# An antibody Fv against an acyl carrier protein

The target is an acyl carrier protein from unclassified Elusimicrobiota, a member of a family that ferries acyl chains between biosynthetic enzymes. The site centres on a partly hydrophobic, partly acidic helix and its neighbouring loops.

Target: MTREEIVEEVNKILAEQFELDPAGLKEPGTKLQEELGLDSLDAVDIVVTMEKKFGCRIQEAEAREIRTLNQLYDCINKLKNP

Starting Fv: VH: QVQLLESGGGLVQPGGSLRLSCAASGFTSSLDYMSWVRQAPGKGLEWVSGIFSLLGEIYYADSVKGRFTISRDNSKNTLYLQMNSLRAEDTAVYYCARLSVDRETGEITIYWGQGTLVTVSS VL: QSVLTQPPSASGTPGQRVTISCSGSSSTLKDFGRSWYQQLPGTAPKLLIYKGDKRPSGVPDRFSGSKSGTSASLAISGLQSEDEADYYCSAEEGSNGTEVFGGGTKLTVL

Modelled complex:
């Protein structure tokens, strides 16, 4: 998958399953907790949802580094395109 | 076969200190949220403090800010609550709770320990 | 700090359907009725409902949850004597994982 395809799929999931406004997902530097309001249950659900969608396994150490949309995309891109 | 086991409760005078421990065993996922919840005798549940493994943030109830410190030792799989400047209103059973996710099914559950009693009395 | 309000008590007879309400006082609360807990006498709480309407494995399907706005409800159908317990709802305060519990409802099975 291209990185652009990953971004599109991730943003679709965030808008549909986590009820985020698509307009708020346009800036890659947007912070998941502070700006999008995602909580501890959302963080756990996001990791599991992305693993299922992309057929990957996100290690805890990798998940802890994710703070922004761009970092989420980078994490998935690295796992899909090693 | 998962287990949370609290310890460190006891009788202490006002102004004293205690350190609670919660030993976790049998958990297969490291994606978690761990917390302390207390229950005064004959009263309801009160959330005290929590640690998020994914977001790395620690939060406290206003009633304990500045007096209690939550910490975690991942090498021992143990959660701690350092309680300083104890007051009579801190008397409660203190429960350890752990939110856990099954990474294959996405199922979320919360495990609770049996609790440890803290009594603050002169 | 925000307040979650539950009736202090509820009752029913075996086989009836009983509902327990949970309502919030503030727009700073988030995910009202996110979790419901059962506490049997002398035991630790047990999760019944998470994310408003989901049951963890091992919770009977006669327990159900719903939420709307600043309000949530736990329903127990086919009431049984072993359902006599205290029931707590919870919500998240803000976006940071701070949790608030309701005052609890003592359910009596007549």
């Amino acid at each position: 998958m291209t990185r652009e395809e990953i971004v599109e799929e991730v943003n679709k999931i965030l808008a549909e399953q986590f009820e985020l406004d698509p307009a708020g997902l346009k800036e890659p530097g947007t912070k998941l907790q502070e700006e999008l309001g995602l909580d501890s249950l959302d963080a756990v659900d996001i990791v599991v949802t992305m693993e299922k969608k992309f057929g990957c396994r996100i290690q805890e150490a990798e998940a802890r580094e994710i703070r922004t949309l761009n970092q989420l995309y980078d994490c998935i891109n690295k796992l899909k395109n090693p | 076969q998962v287990q949370l086991l609290e310890s460190g409760g006891g009788l202490v005078q006002p102004g004293g200190s205690l350190r609670l421990s919660c030993a976790a065993s049998g958990f297969t996922s490291s994606l978690d949220y761990m917390s302390w919840v207390r229950q005064a005798p004959g009263k309801g549940l009160e959330w005290v403090s929590g640690i998020f493994s994914l977001l790395g943030e620690i939060y406290y109830a206003d009633s304990v800010k500045g007096r209690f410190t939550i910490s975690r030792d991942n090498s021992k799989n143990t959660l701690y609550l350092q309680m300083n400047s104890l007051r009579a209103e801190d008397t409660a059973v203190y429960y350890c709770a752990r939110l856990s996710v099954d990474r294959e099914t996405g199922e979320i559950t919360i495990y609770w320990g049996q609790g440890t009693l803290v009594t603050v009395s002169s | 700090q925000s307040v979650l309000t539950q009736p202090p008590s509820a009752s029913g007879t075996p086989g009836q359907r009983v509902t327990i309400s949970c309502s919030g006082s503030s727009s700073t609360l988030k995910d009202f009725g996110r979790s419901w807990y059962q506490q049997l006498p002398g035991t630790a709480p047990k999760l019944l409902i998470y994310k408003g309407d989901k049951r963890p494995s091992g919770v009977p399907d006669r327990f159900s949850g719903s939420k709307s706005g600043t309000s949530a409800s736990l329903a127990i159908s086919g009431l049984q004597s072993e359902d006599e317990a205290d029931y707590y709802c919870s919500a998240e305060e803000g976006s940071n994982g701070t949790e608030v519990f309701g005052g609890g409802t003592k359910l009596t099975v007549l």

All structures and binding changes here are computed, and none is measured in the laboratory. Numbering is sequential along each chain. Binder residues carry VH or VL, and unprefixed residues belong to the target. Each mutant is built on and compared with the reference, the best design so far.

## The central helix and its flanks

Mutant VH L54->I/L55->F gives a predicted affinity gain and becomes the reference. In CDR-H2, VH I54 keeps V44 and A63 and trades A43 for V47. Whereas VH L55 touched only A43, VH F55 also reaches L32, Q33 and I66, with backbone hydrogen bonds to A63 and R67. The ring plausibly fills this largely nonpolar recess better, although the substitutions are not tested separately.

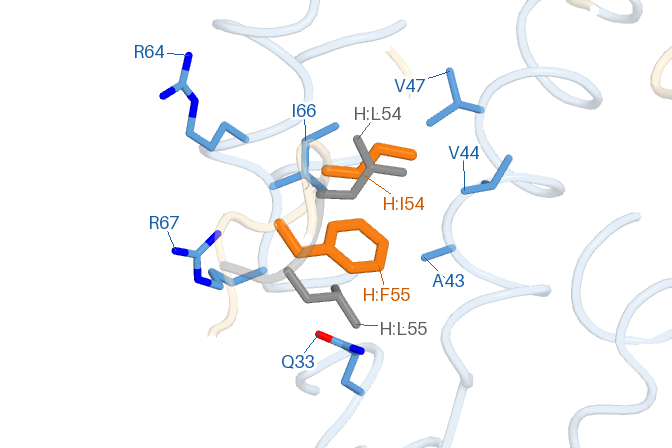
VH L54->I/L55->F near A43, V44, V47 and I66, with old side chains gray, new ones orange and target residues blue. These views use one predicted model apiece and draw its polar contacts as dashes; the text follows the consensus of the predictions, so the two can differ.

The Fv with VH V101->I/R103->Y/VL K30->E should bind less avidly than the reference. Previously, VH V101 lay against V44 and V48, while VH R103 and VL K30 formed salt bridges with E51 and D42. The mutant cannot be placed reliably, so its contacts are unknown, but losing two positive charges and adding a negative one may suit this acidic surface poorly.

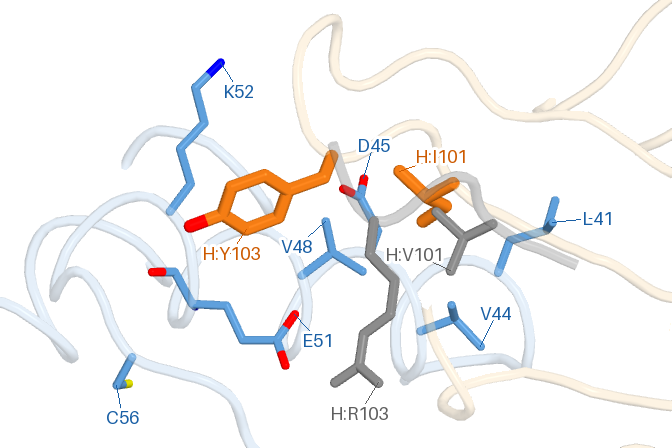
VH V101->I/R103->Y near V44, V48 and E51.

With VH R103->H/I108->V, predicted binding holds steady, and the reference stays. In CDR-H3, VH H103 rests on V48, E51 and K52, giving up both the E51 salt bridge and an unfavourable approach to R57. These effects may cancel. VH V108 retains the contact with L41.

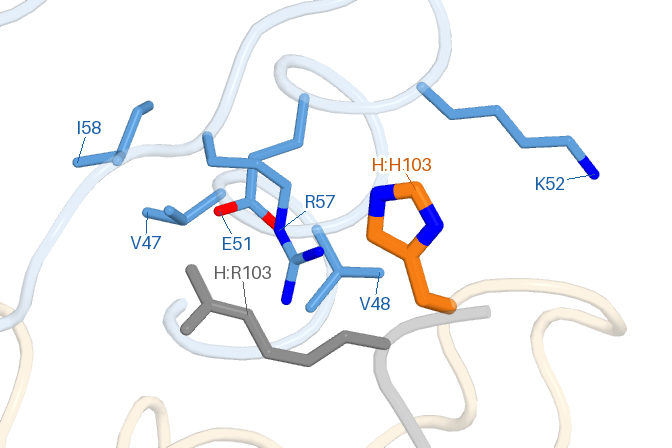
VH R103->H near V48, E51, K52 and R57.

Introducing VH Y33->I/F52->L brings no shift in predicted binding, and neither substitution is kept. Both positions still touch S40. VH I33 adds V44 while VH L52 loses A43, suggesting an even exchange of packing.

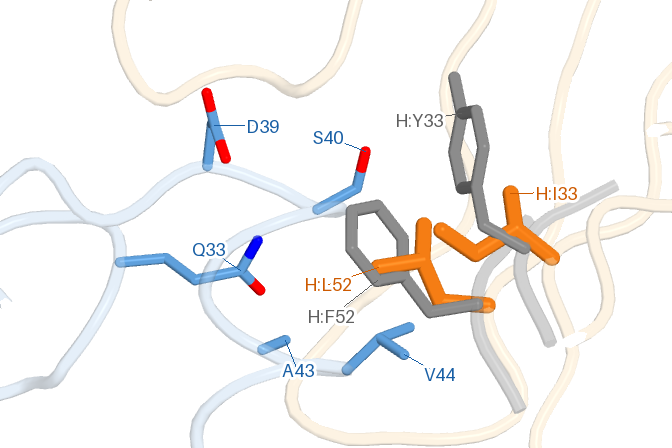
VH Y33->I/F52->L near S40, A43 and V44.

## The rim and the start of the helix

Mutant VH S53->L/VL S95->N yields parity in predicted affinity and is set aside. VH S53 lay against E60, whereas the leucine only grazes E60 and R64. VL position 95 loses its faint contact with Q33 and E34. Neither new side chain finds much to engage.

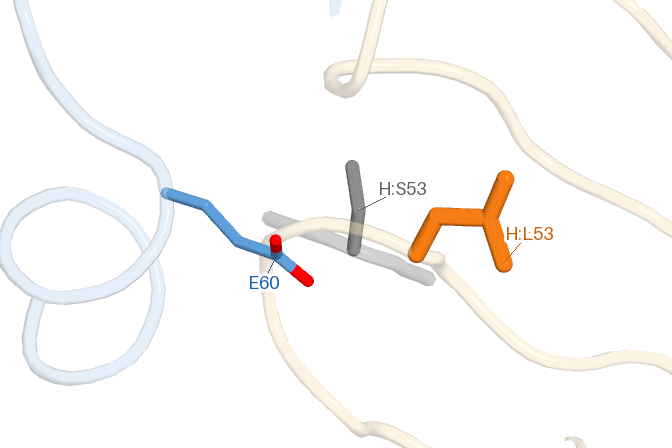
VH S53->L beside E60.

The Fv with VH E57->L/L99->I should bind more avidly and becomes the reference. VH L57 replaces a salt bridge to R67 with packing against it, and removes a negative charge near E34. VH I99 adds S40 to the existing L41 and V44 contacts. Reduced repulsion, closer packing or both could account for the gain.

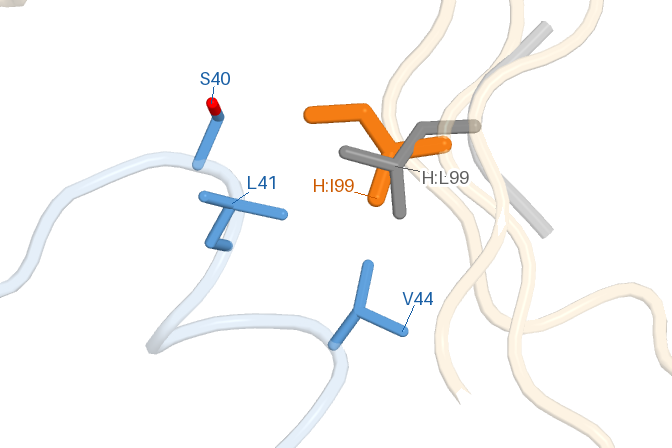
VH L99->I near S40, L41 and V44.

With VH S30->R/VL G94->S, predicted binding improves, and both substitutions are kept. VH position 30 loses its hydrogen bond to E60, and VL position 94 its backbone hydrogen bond to Q33. The new residues make only glancing contacts, which do not explain the result, though added positive charge may help.

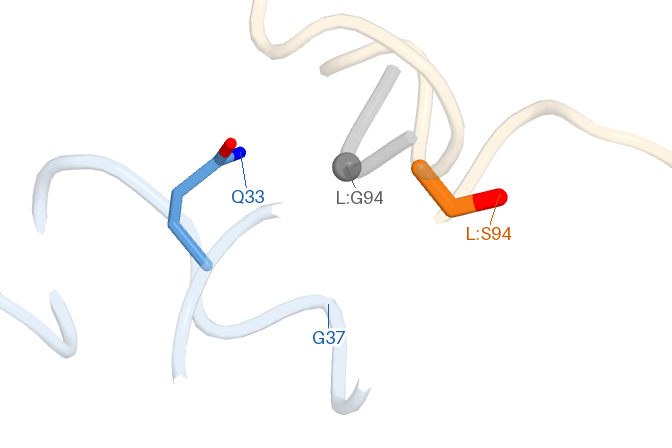
VL G94->S near Q33 and G37.

## The E51 end and the I66 recess

Introducing VH L31->Y/VL N96->T brings a steep decline in predicted binding, and the mutant is dropped. In CDR-H1, VH Y31 keeps V47 and adds hydrogen bonds to E51 and the I58 backbone. VL position 96 has no lasting contact before or after. The added bonds leave the loss unexplained, but the rigid ring may be hard to accommodate.

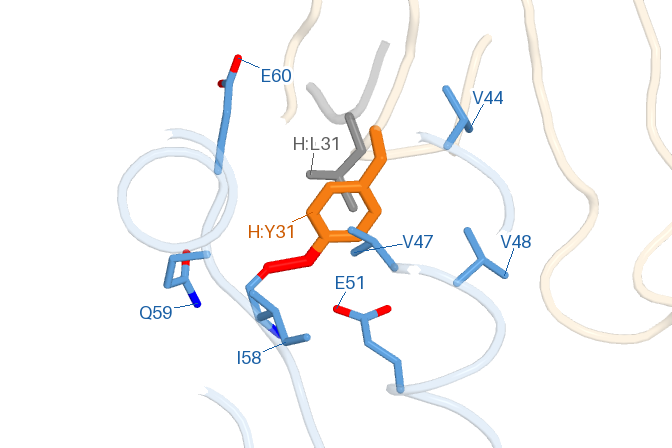
VH L31->Y near V47, E51 and I58.

Mutant VH L31->K/F55->Y/E104->Q gives a predicted affinity gain and becomes the reference. VH K31 lays its aliphatic stem on V47 and V48, forms a salt bridge with E51 and hydrogen-bonds to the I58 backbone. VH Y55 gives up L32 and Q33 but touches I66 and gains a hydrogen bond to the A43 backbone. VH Q104 preserves a backbone bond to K52 while shedding a negative charge. Any of the three could contribute.

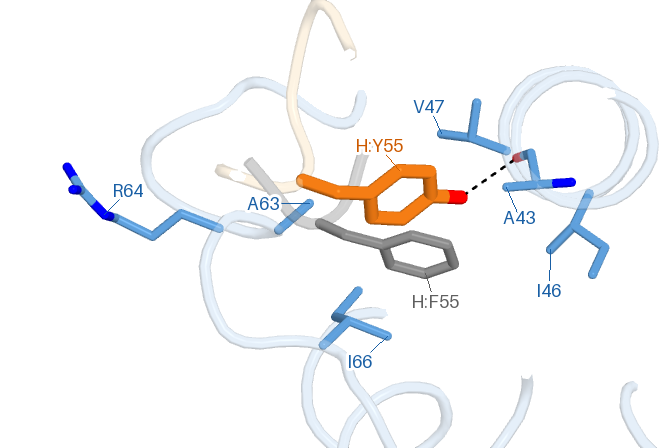
VH F55->Y near A43, V47 and I66, with the old binder superposed on the new pose.

The Fv with VH Y33->I/R103->Y should bind far less avidly and is discarded. VH Y33 had touched S40, and VH R103 had paired with E51. The prediction settles on no dependable arrangement, so the new contacts cannot be read.

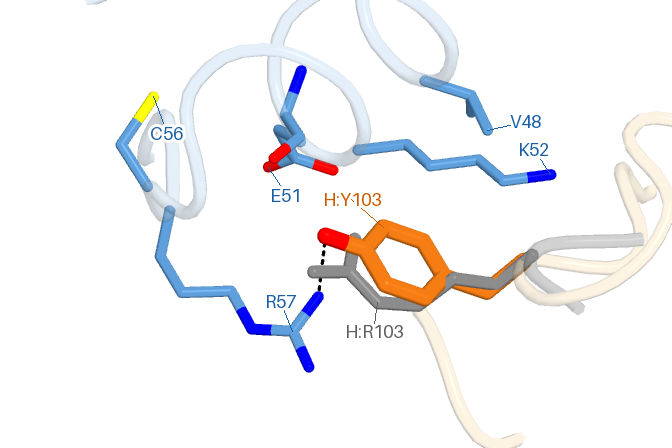
VH R103->Y near V48, E51 and R57.

With VH Y33->I/Y55->F/R103->Y, predicted binding deteriorates sharply, and the reference stays. VH I33 adds V44, VH F55 loses the hydrogen bond to A43, and VH Y103 exchanges the E51 salt bridge for a hydrogen bond. All three mutants containing VH Y103 fare worse, making it a suspect, though it is never isolated. Since histidine was tolerated there, the ring's bulk may matter more than the lost charge.

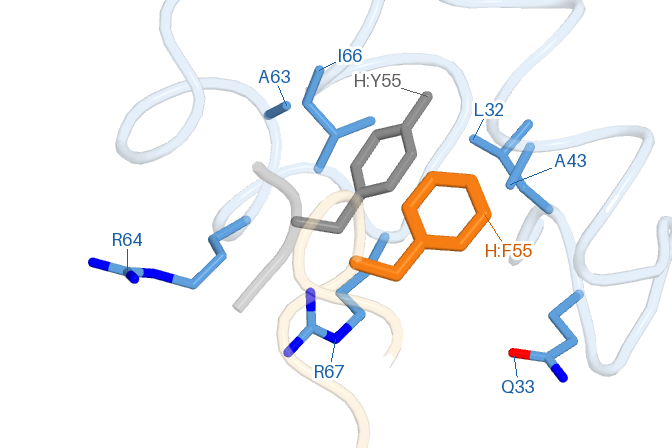
VH Y55->F near L32, A43, I66 and R67.

## Both sides of the helix

Introducing VH F52->L/V101->I/VL G33->K brings an improvement in predicted binding, and all three are carried forward. VH L52 keeps S40 and A43 but loses V44, while VH I101 covers V44, D45 and V48 as the valine did. In CDR-L1, VL K33 forms a salt bridge with D42 where glycine made no stable contact. This new charge pair is the likeliest contributor.

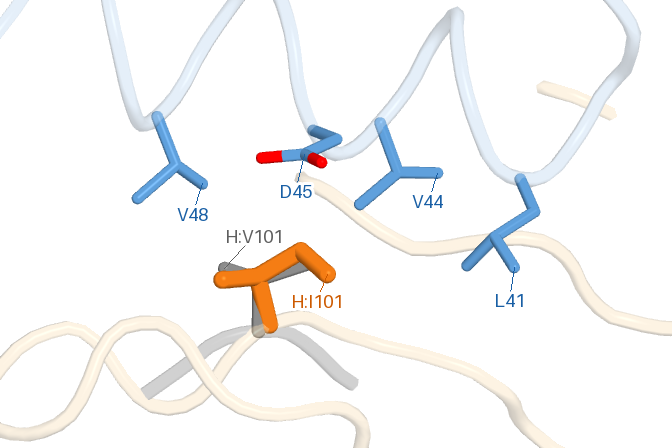
VH V101->I near V44, D45 and V48.

Mutant VH K31->Y/VL E93->D/G97->S gives a predicted affinity loss and is not kept. VH Y31 reduces the E51 salt bridge to a hydrogen bond and loses the bond to I58. VH R30 takes over both interactions but approaches the like-charged R57. The two VL positions remain at or beyond the edge of the interface.

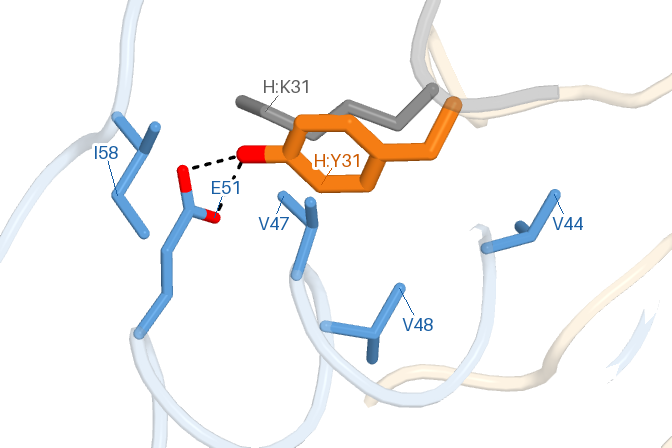
VH K31->Y near V47, V48, E51 and I58.

The Fv with VH K31->Y/Y33->I should bind less avidly, leaving the reference unchanged. VH Y31 again lacks the salt bridge and the I58 bond, and it also leaves V47. VH I33 extends from S40 to L41 and V44, but CDR-H2 loses packing on A43, E60 and A63. Tyrosine at VH 31 has now accompanied losses against both leucine and lysine, suggesting a poor fit beyond charge alone.

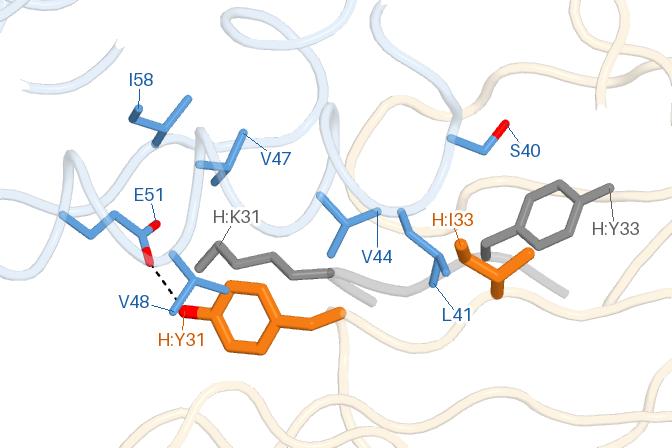
VH K31->Y/Y33->I near S40, V44, V47 and E51.

With VH Y55->F/VL P56->L, predicted binding deteriorates, and the mutant is dropped. VH F55 regains L32 and Q33 but loses V47 and the hydrogen bond to the A43 backbone. VL position 56 stays off the target with either residue. The tyrosine hydroxyl probably helps, although an indirect effect of replacing proline cannot be excluded.

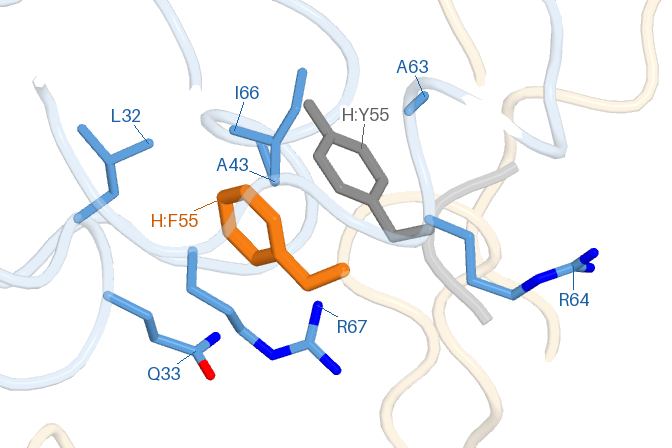
VH Y55->F near L32, Q33, A43 and I66.

## The assembled interface

The best design is the reference established by VH F52->L/V101->I/VL G33->K. It has a confidently modelled interface and is predicted to bind far better than the starting Fv.

Final Fv: VH: QVQLLESGGGLVQPGGSLRLSCAASGFTSRKDYMSWVRQAPGKGLEWVSGILSIYGLIYYADSVKGRFTISRDNSKNTLYLQMNSLRAEDTAVYYCARISIDRQTGEITIYWGQGTLVTVSS VL: QSVLTQPPSASGTPGQRVTISCSGSSSTLKDFKRSWYQQLPGTAPKLLIYKGDKRPSGVPDRFSGSKSGTSASLAISGLQSEDEADYYCSAEESSNGTEVFGGGTKLTVL

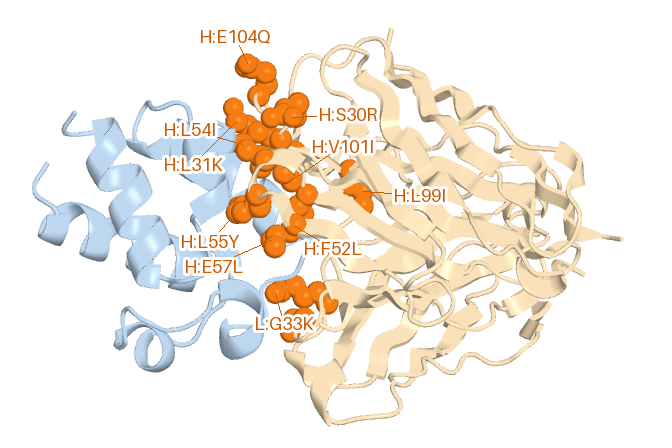
The final complex, with the target pale blue, the binder pale orange and side chains that differ from the start as orange spheres.

The predictions favour nonpolar cover along the central helix, with VH L52 on S40 and A43, VH I101 on V44 and V48, and VH I108 and VL Y50 on L41. CDR-H2 suits branched aliphatic residues at VH 54 and 57, against A63 and R67. Between them, VH 55 favours an aromatic ring beside I66, preferably a tyrosine that can bond to the A43 backbone.

Around this core, the predictions favour flexible, positive side chains facing the target's acids: VH R30 at E60, VH K31 and R103 at E51, VL K33 at D42, and VL K51 at D42 and D45. They disfavour tyrosine at VH 31 and 103 and, more tentatively, acidic residues facing E34 or D42. Because every mutant combines substitutions, these preferences remain inferences.